# Fitting a Nanobody to the Helices of a DUF1311 Protein

How do you cover a surface where oily side chains lie among charged and polar ones? Burying the first kind is favorable, while stripping water from the second has a price. That was the problem posed by a largely helical site on a DUF1311 domain-containing protein from Serratia.

The target was: MKKVLSALTLCFLTSFFANAITLDAYLKNHKDIDEDPILSEYVRKWAWFMALMDAQQKYNTSDSTKINELLSAKGERYGALSIRKLSTDCKNGTTAAGGIELNKRECKILINSANK

The starting binder, a nanobody, was: QLQLVESGGGLVQAGGSLRLSCTASGSSDALGWFRQGPGKEREFVASIITTTGHTYYADSVKGRFTISRDNAKNTLYLQMNSLKSEDTAVYYCAAILLHVVLSFVYHWGKGTRVTVSS

Structure prediction before any mutation:
């Protein structure tokens, strides 16, 4: 009878996360993105930006704690938004943000992923 | 240097409308409006992603305010309808730039005052 509270807390926590998909878990289903270091970095960077926009809208904050909380709870949402944003950048020829440009193959991957 | 110049603030009766404008001298990843009422912290109002046009609104203004952008003039607008006394604030235009190594820089205008009288 020494760990009853711990078991109850764990049960509630697993219930809360039963339908949660982290950004990392979402990207494991996109191996062509996840295994390209530049694509993975760009998709994660813009997923973080999309989570920042939600944090501002819903919680009036830009705190990294809230942003990371959102990315852990809604990884599919922010991953998909990021992929769509980057696909649009590829089609417009505007992917050179931060001094590294995505190449033709990387852009094809993003455009195909956004169409799924 | 990115410059942001707001205009369109003023005195308006409750239930009325105003349109705020903000002209930006450069590009950014998002543009937005924030406001600071008397004795309050600055709060988010609305934003738009510059490449996709996707918009975000604080719950307190949804259905009453509309953010939009004129790309040719590099001008951000906030159409404010059905104004309430609690909308009284200094409204700030903001530009959000994704900066070096996954960080963000906010650039702010000087603000334009909106007063809603009952």
């Amino acid at each position: 009878m020494k760990k009853v509270l711990s078991a109850l807390t764990l049960c509630f926590l697993t219930s809360f996360f039963a339908n949660a998909i982290t950004l990392d878990a979402y990207l494991k289903n996109h191996k062509d993105i996840d295994e390209d270091p530049i694509l993975s970095e760009y998709v994660r960077k813009w997923a973080w930006f999309m989570a920042l926009m939600d944090a501002q809208q819903k919680y009036n904050t830009s705190d990294s704690t809230k942003i990371n909380e959102l990315l852990s709870a809604k990884g599919e949402r922010y991953g998909a938004l990021s992929i769509r944003k980057l696909s649009t950048d590829c089609k417009n020829g505007t992917t050179a943000a931060g001094g590294i440009e995505l190449n033709k193959r990387e852009c094809k991957i993003l455009i195909n992923s956004a169409n799924k | 240097q990115l410059q942001l110049v707001e205009s369109g603030g003023g005195l308006v009766q409750a239930g009325g409308s105003l349109r705020l404008s903000c002209t930006a001298s450069g590009s950014s990843d998002a543009l937005g409006w924030f406001r600071q009422g008397p004795g309050k912290e600055r709060e988010f109002v609305a934003s738009i992603i510059t490449t996709t046009g996707h918009t975000y609104y604080a719950d307190s203004v949804k259905g009453r305010f509309t953010i939009s952008r004129d790309n040719a003039k590099n001008t951000l607008y906030l159409q404010m309808n059905s104004l309430k006394s609690e909308d009284t604030a200094v409204y700030y235009c903001a530009a959000i730039l994704l900066h070096v190594v996954l960080s963000f820089v906010y650039h702010w205008g000087k603000g334009t005052r909106v007063t809603v009288s009952s």

Every structure and outcome I describe was computed rather than measured. Numbering runs sequentially along each chain, with no antibody scheme. Swaps were always in the binder, and each variant was built from and compared with the incumbent, the best design so far.

## Around the target's Trp46 and Phe49

We begin with Asp29Met, where the aspartate rested against target Trp46 and Phe49. The predicted binding call was a loss, and the starting design stayed. Methionine might seem a natural partner for aromatic rings, but no reliable pose emerged to explain the result.

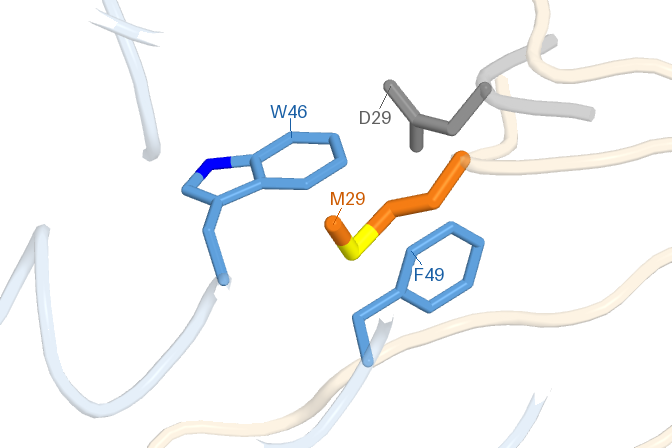
Asp29Met beside target Trp46 and Phe49, with the old side chain gray, the new one orange and target residues blue. Each close-up shows one of several predicted models, with close polar atoms joined by dashes; some don't hold up in repeat predictions, and the text doesn't count them.

In Ile49Phe+Tyr106Gln, the isoleucine had touched target Phe49, and the tyrosine had hydrogen-bonded to target Gln56. Under this variant, interaction was predicted to be strongly disfavored, with no dependable pose. The larger ring may have crowded the interface, though neither swap was tested alone.

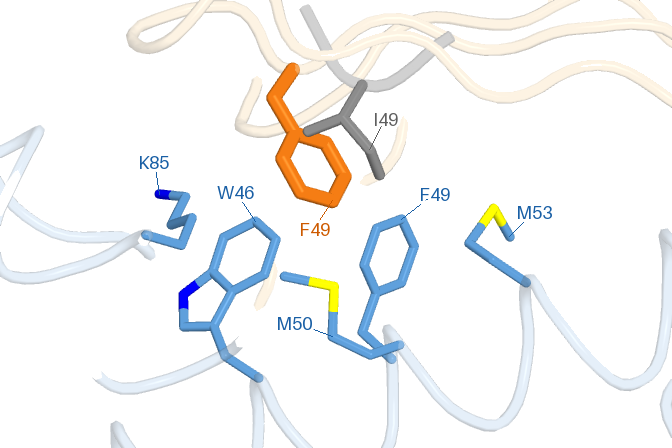
Ile49Phe among target Trp46, Phe49, Met50 and Met53.

## The binder's second and third loops

Next came Thr51Gly+Leu102Pro. The threonine had grazed target Lys85, Thr88 and Asp89, while the leucine lay against target Lys45. With both swaps in, binding was expected to increase, and this became the incumbent. Binder Pro102 and Leu98 now met target Trp48, binder Phe104 reached target Ser62, and the glycine made only faint contact. Proline rings sit well on tryptophan and can stiffen a loop, but either swap could have been responsible.

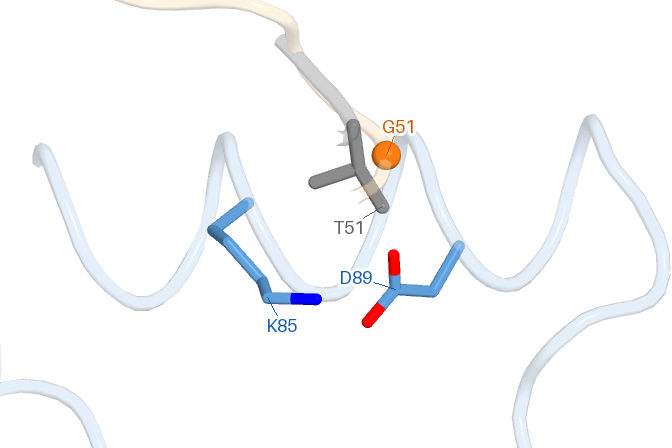
Thr51Gly near target Lys85 and Asp89.

His99Arg replaced a histidine that only brushed target Lys45. The computed effect on binding was favorable, so the swap was carried forward. Arginine brushed the same lysine just as lightly, leaving the gain unexplained by contacts.

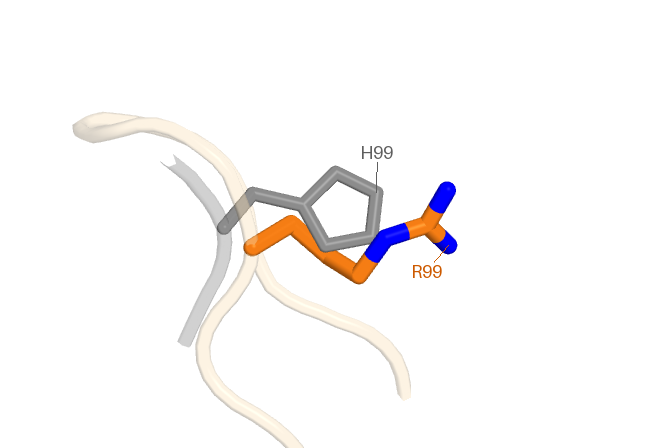
His99Arg, with no target residue near enough to draw.

Val101Trp changed a valine that then had no consistent partner. If I had to sum up the prediction in a word, it would be worse. The tryptophan did reach target Arg44, Lys45 and Trp48, so more contact was no guarantee. Perhaps accommodating its bulk strained the loop.

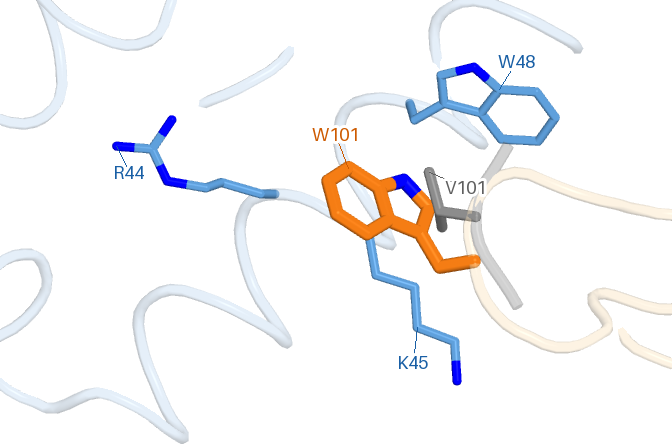
Val101Trp with target Arg44, Lys45 and Trp48.

In Gly51Tyr+Ser103Tyr, the glycine had skimmed target Thr88 and Asn92, and the serine target Trp48. In silico, affinity declined sharply relative to the incumbent. The binder could not be placed with confidence, possibly because one or both rings lacked room.

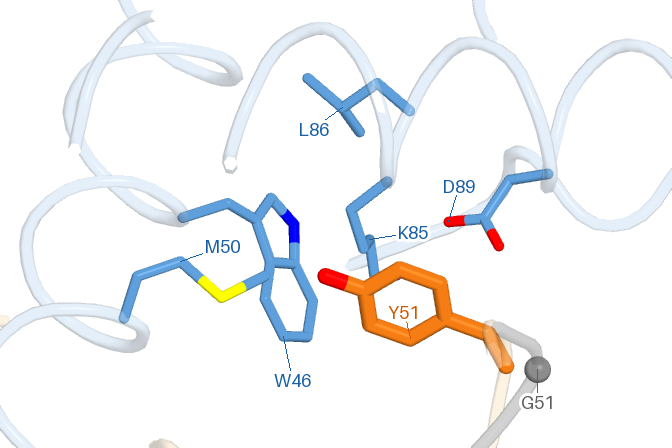
Gly51Tyr, overlaid on the incumbent's pose, near target Trp46, Met50, Lys85 and Asp89.

Pro102Val+Tyr106Gln exchanged the proline on target Trp48 and the tyrosine that engaged target Gln56 and Ser62. The computed binding call was a heavy loss, and the pose was uncertain. Losing proline's constraint may have mattered, but I can't separate that from the glutamine.

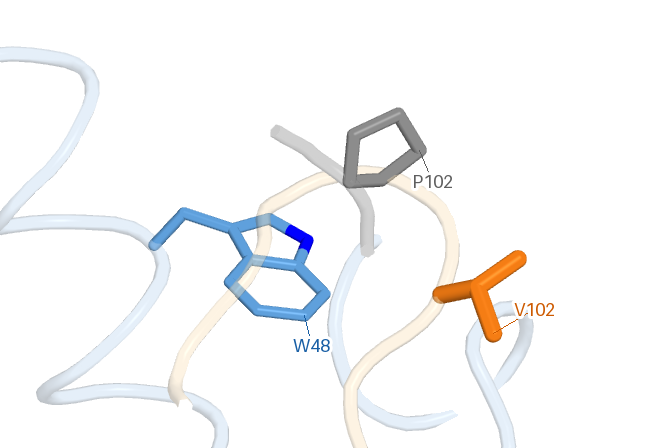
Pro102Val, overlaid on the incumbent's pose, beside target Trp48.

## The hydrophobic middle and its borders

Now consider Ser47Ile+Ile96Asp. The serine had scarcely reached target Met53, whereas the isoleucine sat against target Phe49 and Met53. Interaction was predicted to be strongly disfavored, and no trustworthy pose resulted. My suspect would be the aspartate, since burying a charge against nonpolar groups is costly.

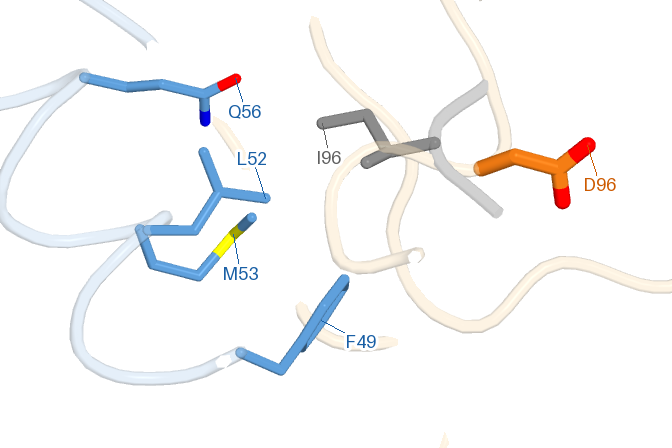
Ile96Asp, overlaid on the incumbent's pose, near target Phe49, Leu52, Met53 and Gln56.

Asp29Tyr+Phe104Tyr altered the aspartate on target Trp46 and Phe49, and the phenylalanine on target Trp48, Leu52 and Ser62. With both swaps in, binding was expected to fall far below the incumbent's. Without a reliable pose, I can only suggest excess bulk at binder position 29 or an awkwardly buried hydroxyl at 104.

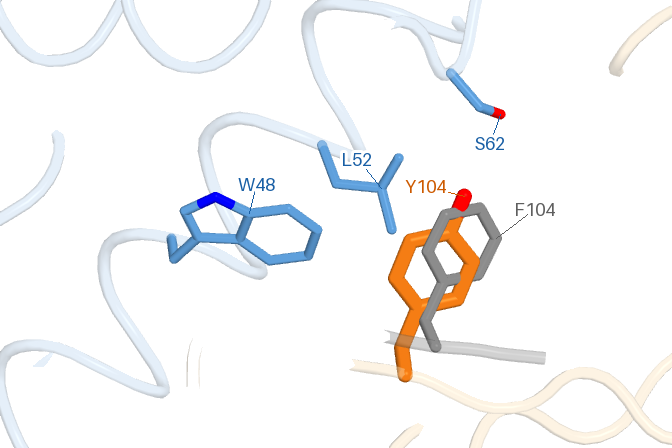
Phe104Tyr with target Trp48, Leu52 and Ser62.

Asp29Ile+Gly51Met replaced that same aspartate and the glycine skirting target Thr88 and Asn92. The modelled effect on binding was very unfavorable, with the pose unresolved. Evidently, adding hydrophobic side chains at these positions was not enough, and shape may have mattered more.

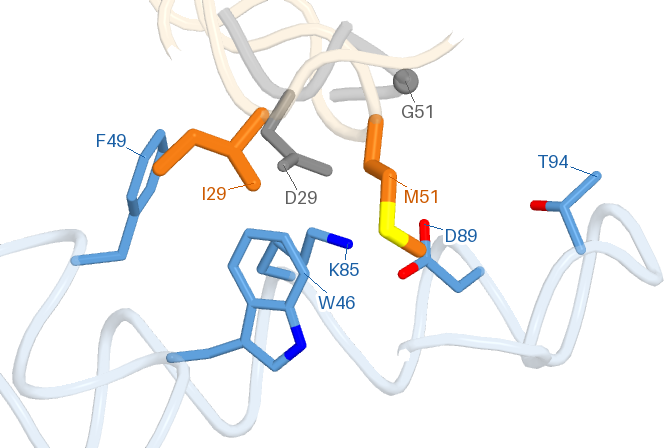
Asp29Ile+Gly51Met, overlaid on the incumbent's pose, near target Trp46, Phe49, Lys85 and Asp89.

In Thr52Phe+Tyr106Thr, the threonine had leaned on target Lys85 and Thr88, while the tyrosine hydrogen-bonded to target Gln56 and touched Ser62. In a word, the prediction was better, and this became the incumbent. The phenylalanine kept both of threonine's partners and added target Met50 and Arg84; binder Ile49 also gained Met50. Binder Thr106 made no lasting contact, so the hydrogen bond was dispensable here. The ring plausibly helped by covering methionine and the carbon stems of the basic side chains, although its contribution was not isolated.

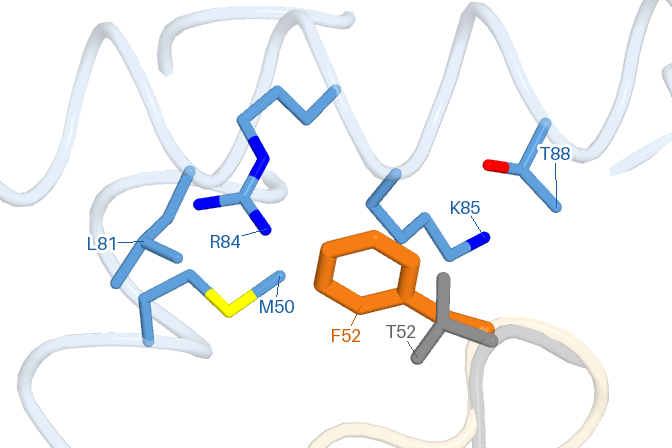
Thr52Phe among target Met50, Leu81, Arg84, Lys85 and Thr88.

Ser47Ile+Phe104His revisited the serine near target Met53 and the phenylalanine on target Trp48, Leu52 and Ser62. In silico, affinity dropped steeply, and no convincing pose was found. Histidine may have been too polar for that patch, or isoleucine too large for the serine's place.

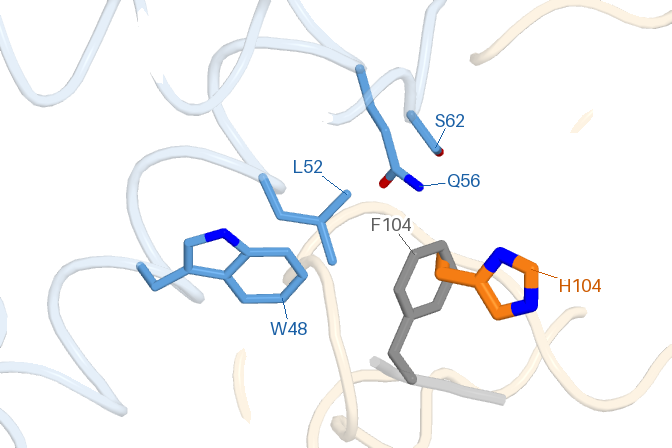
Phe104His, overlaid on the incumbent's pose, near target Trp48, Leu52, Gln56 and Ser62.

Ile49Gln changed a side chain that by now touched target Phe49, Met50 and Met53. The predicted binding call was a large loss. The pose was unreliable, but an amide would probably have given up water there without finding hydrogen-bond partners.

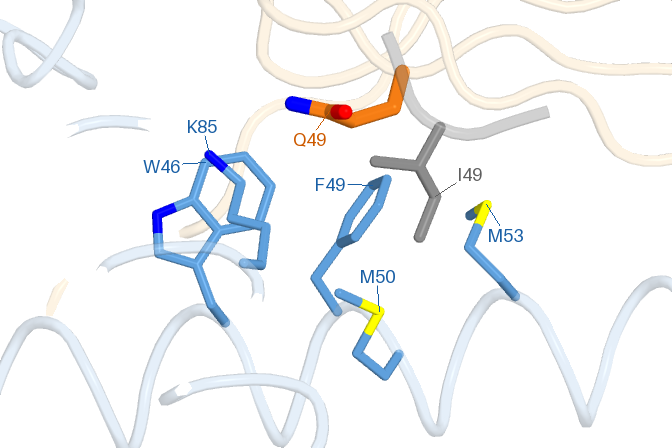
Ile49Gln among target Trp46, Phe49, Met50 and Met53.

Ile96Arg replaced the other isoleucine lying against target Phe49 and Met53. Under this variant, modelled interaction was strongly disfavored, without a secure pose. Both charges had now fared badly here, the negative one in a pair, suggesting a need for a compact nonpolar group.

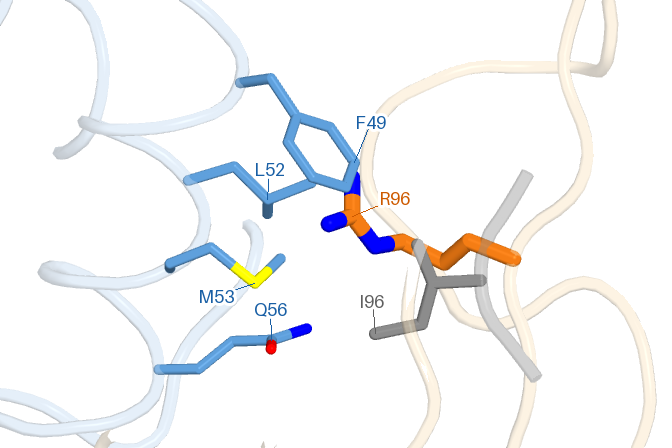
Ile96Arg, overlaid on the incumbent's pose, near target Phe49, Leu52, Met53 and Gln56.

## Along the target helix from Lys45 to Gln57

Pro102Tyr exchanged the proline resting on target Trp48. Binding was expected to stay about level, and the incumbent kept its place. The tyrosine touched target Lys45 and Trp48, but binder Val101 lost a contact it had acquired with Trp48, so the changes may have cancelled.

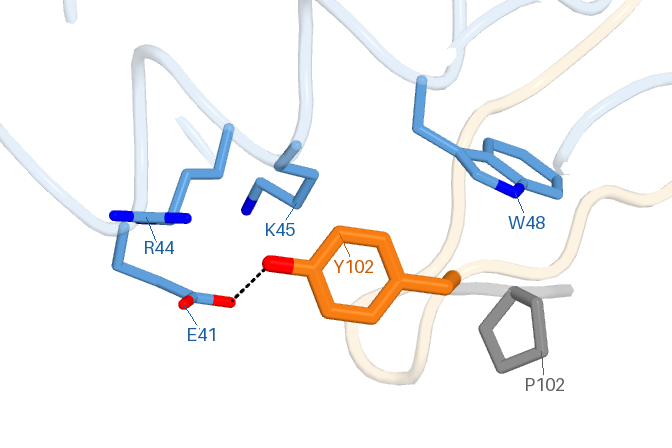
Pro102Tyr with target Glu41, Arg44, Lys45 and Trp48.

In Leu98Arg+Pro102Leu, the original leucine had spanned target Lys45, Trp46, Trp48 and Phe49, with the proline on Trp48. The computed effect on binding was severely unfavorable, and the pose doubtful. The starting design had managed with leucine at 102, so I would suspect the arginine, a positive charge introduced beside a target lysine.

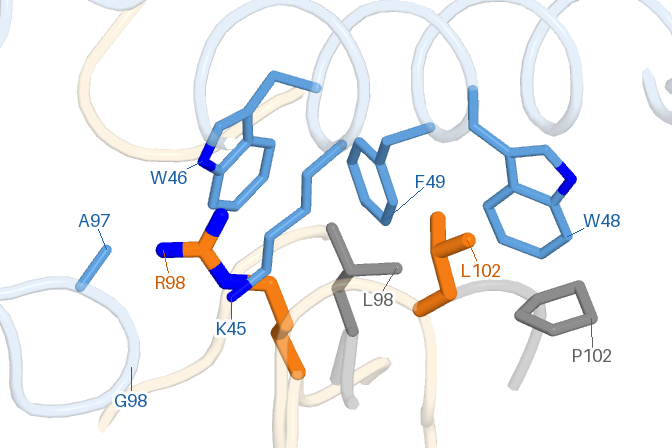
Leu98Arg+Pro102Leu, overlaid on the incumbent's pose, near target Lys45, Trp46, Trp48 and Phe49.

Tyr56Met+Pro102Leu changed the tyrosine on target Met53 and Gln57, along with that same proline. Put briefly, the prediction was far worse. Methionine retained the tyrosine's partners, leucine touched target Lys45 and Trp48, and binder Ala30 gained target Met53. However, binder Ile49 lost Met53, and binder Val101 lost Lys45 and Trp48. Either swap may have disturbed its neighbors' packing.

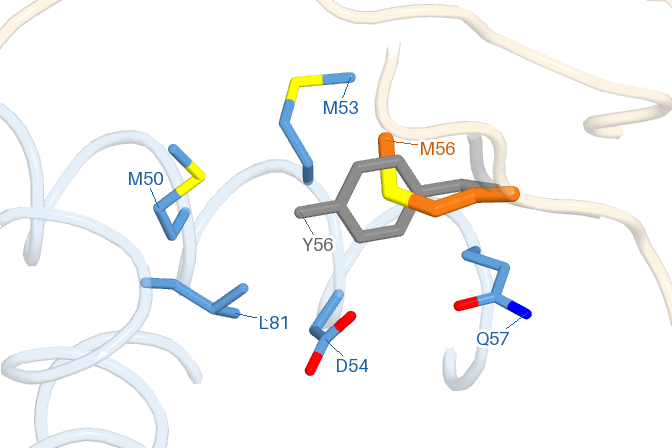
Tyr56Met among target Met50, Met53, Asp54 and Gln57.

## The whole interface

The best design carried Thr51Gly+Thr52Phe+His99Arg+Leu102Pro+Tyr106Thr. It ranked far above the start in predicted binding, and its interface was modelled with confidence.

Its sequence was: QLQLVESGGGLVQAGGSLRLSCTASGSSDALGWFRQGPGKEREFVASIITGFGHTYYADSVKGRFTISRDNAKNTLYLQMNSLKSEDTAVYYCAAILLRVVPSFVTHWGKGTRVTVSS

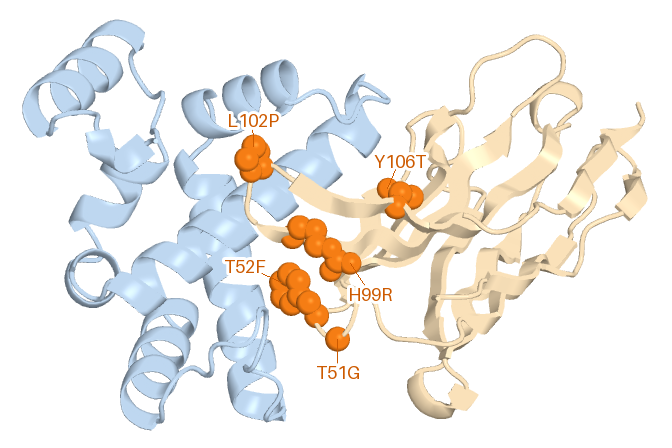
The final complex, with the target pale blue, the binder pale orange and side chains differing from the start as orange spheres.

So what did this target want? The predictions favored aliphatic side chains at binder positions 49, 96 and 98, surrounding target Phe49. Around them, the best design placed aromatic rings: Phe52 on target Met50, Arg84 and Lys85, Tyr56 on target Met53 and Gln57, and Phe104 on target Trp48 and Leu52. Backbone hydrogen bonds joined binder Phe44 to target Asn60, and binder Tyr57 to target Gln57.

Elsewhere in the binder, the predictions favored Asp29, Arg99, proline or tyrosine at 102 and, on evidence from paired swaps only, a small residue at 51. They argued against tryptophan at 101 and, more strongly, against putting polar or charged groups in place of the aliphatic side chains covering the target's hydrophobic middle.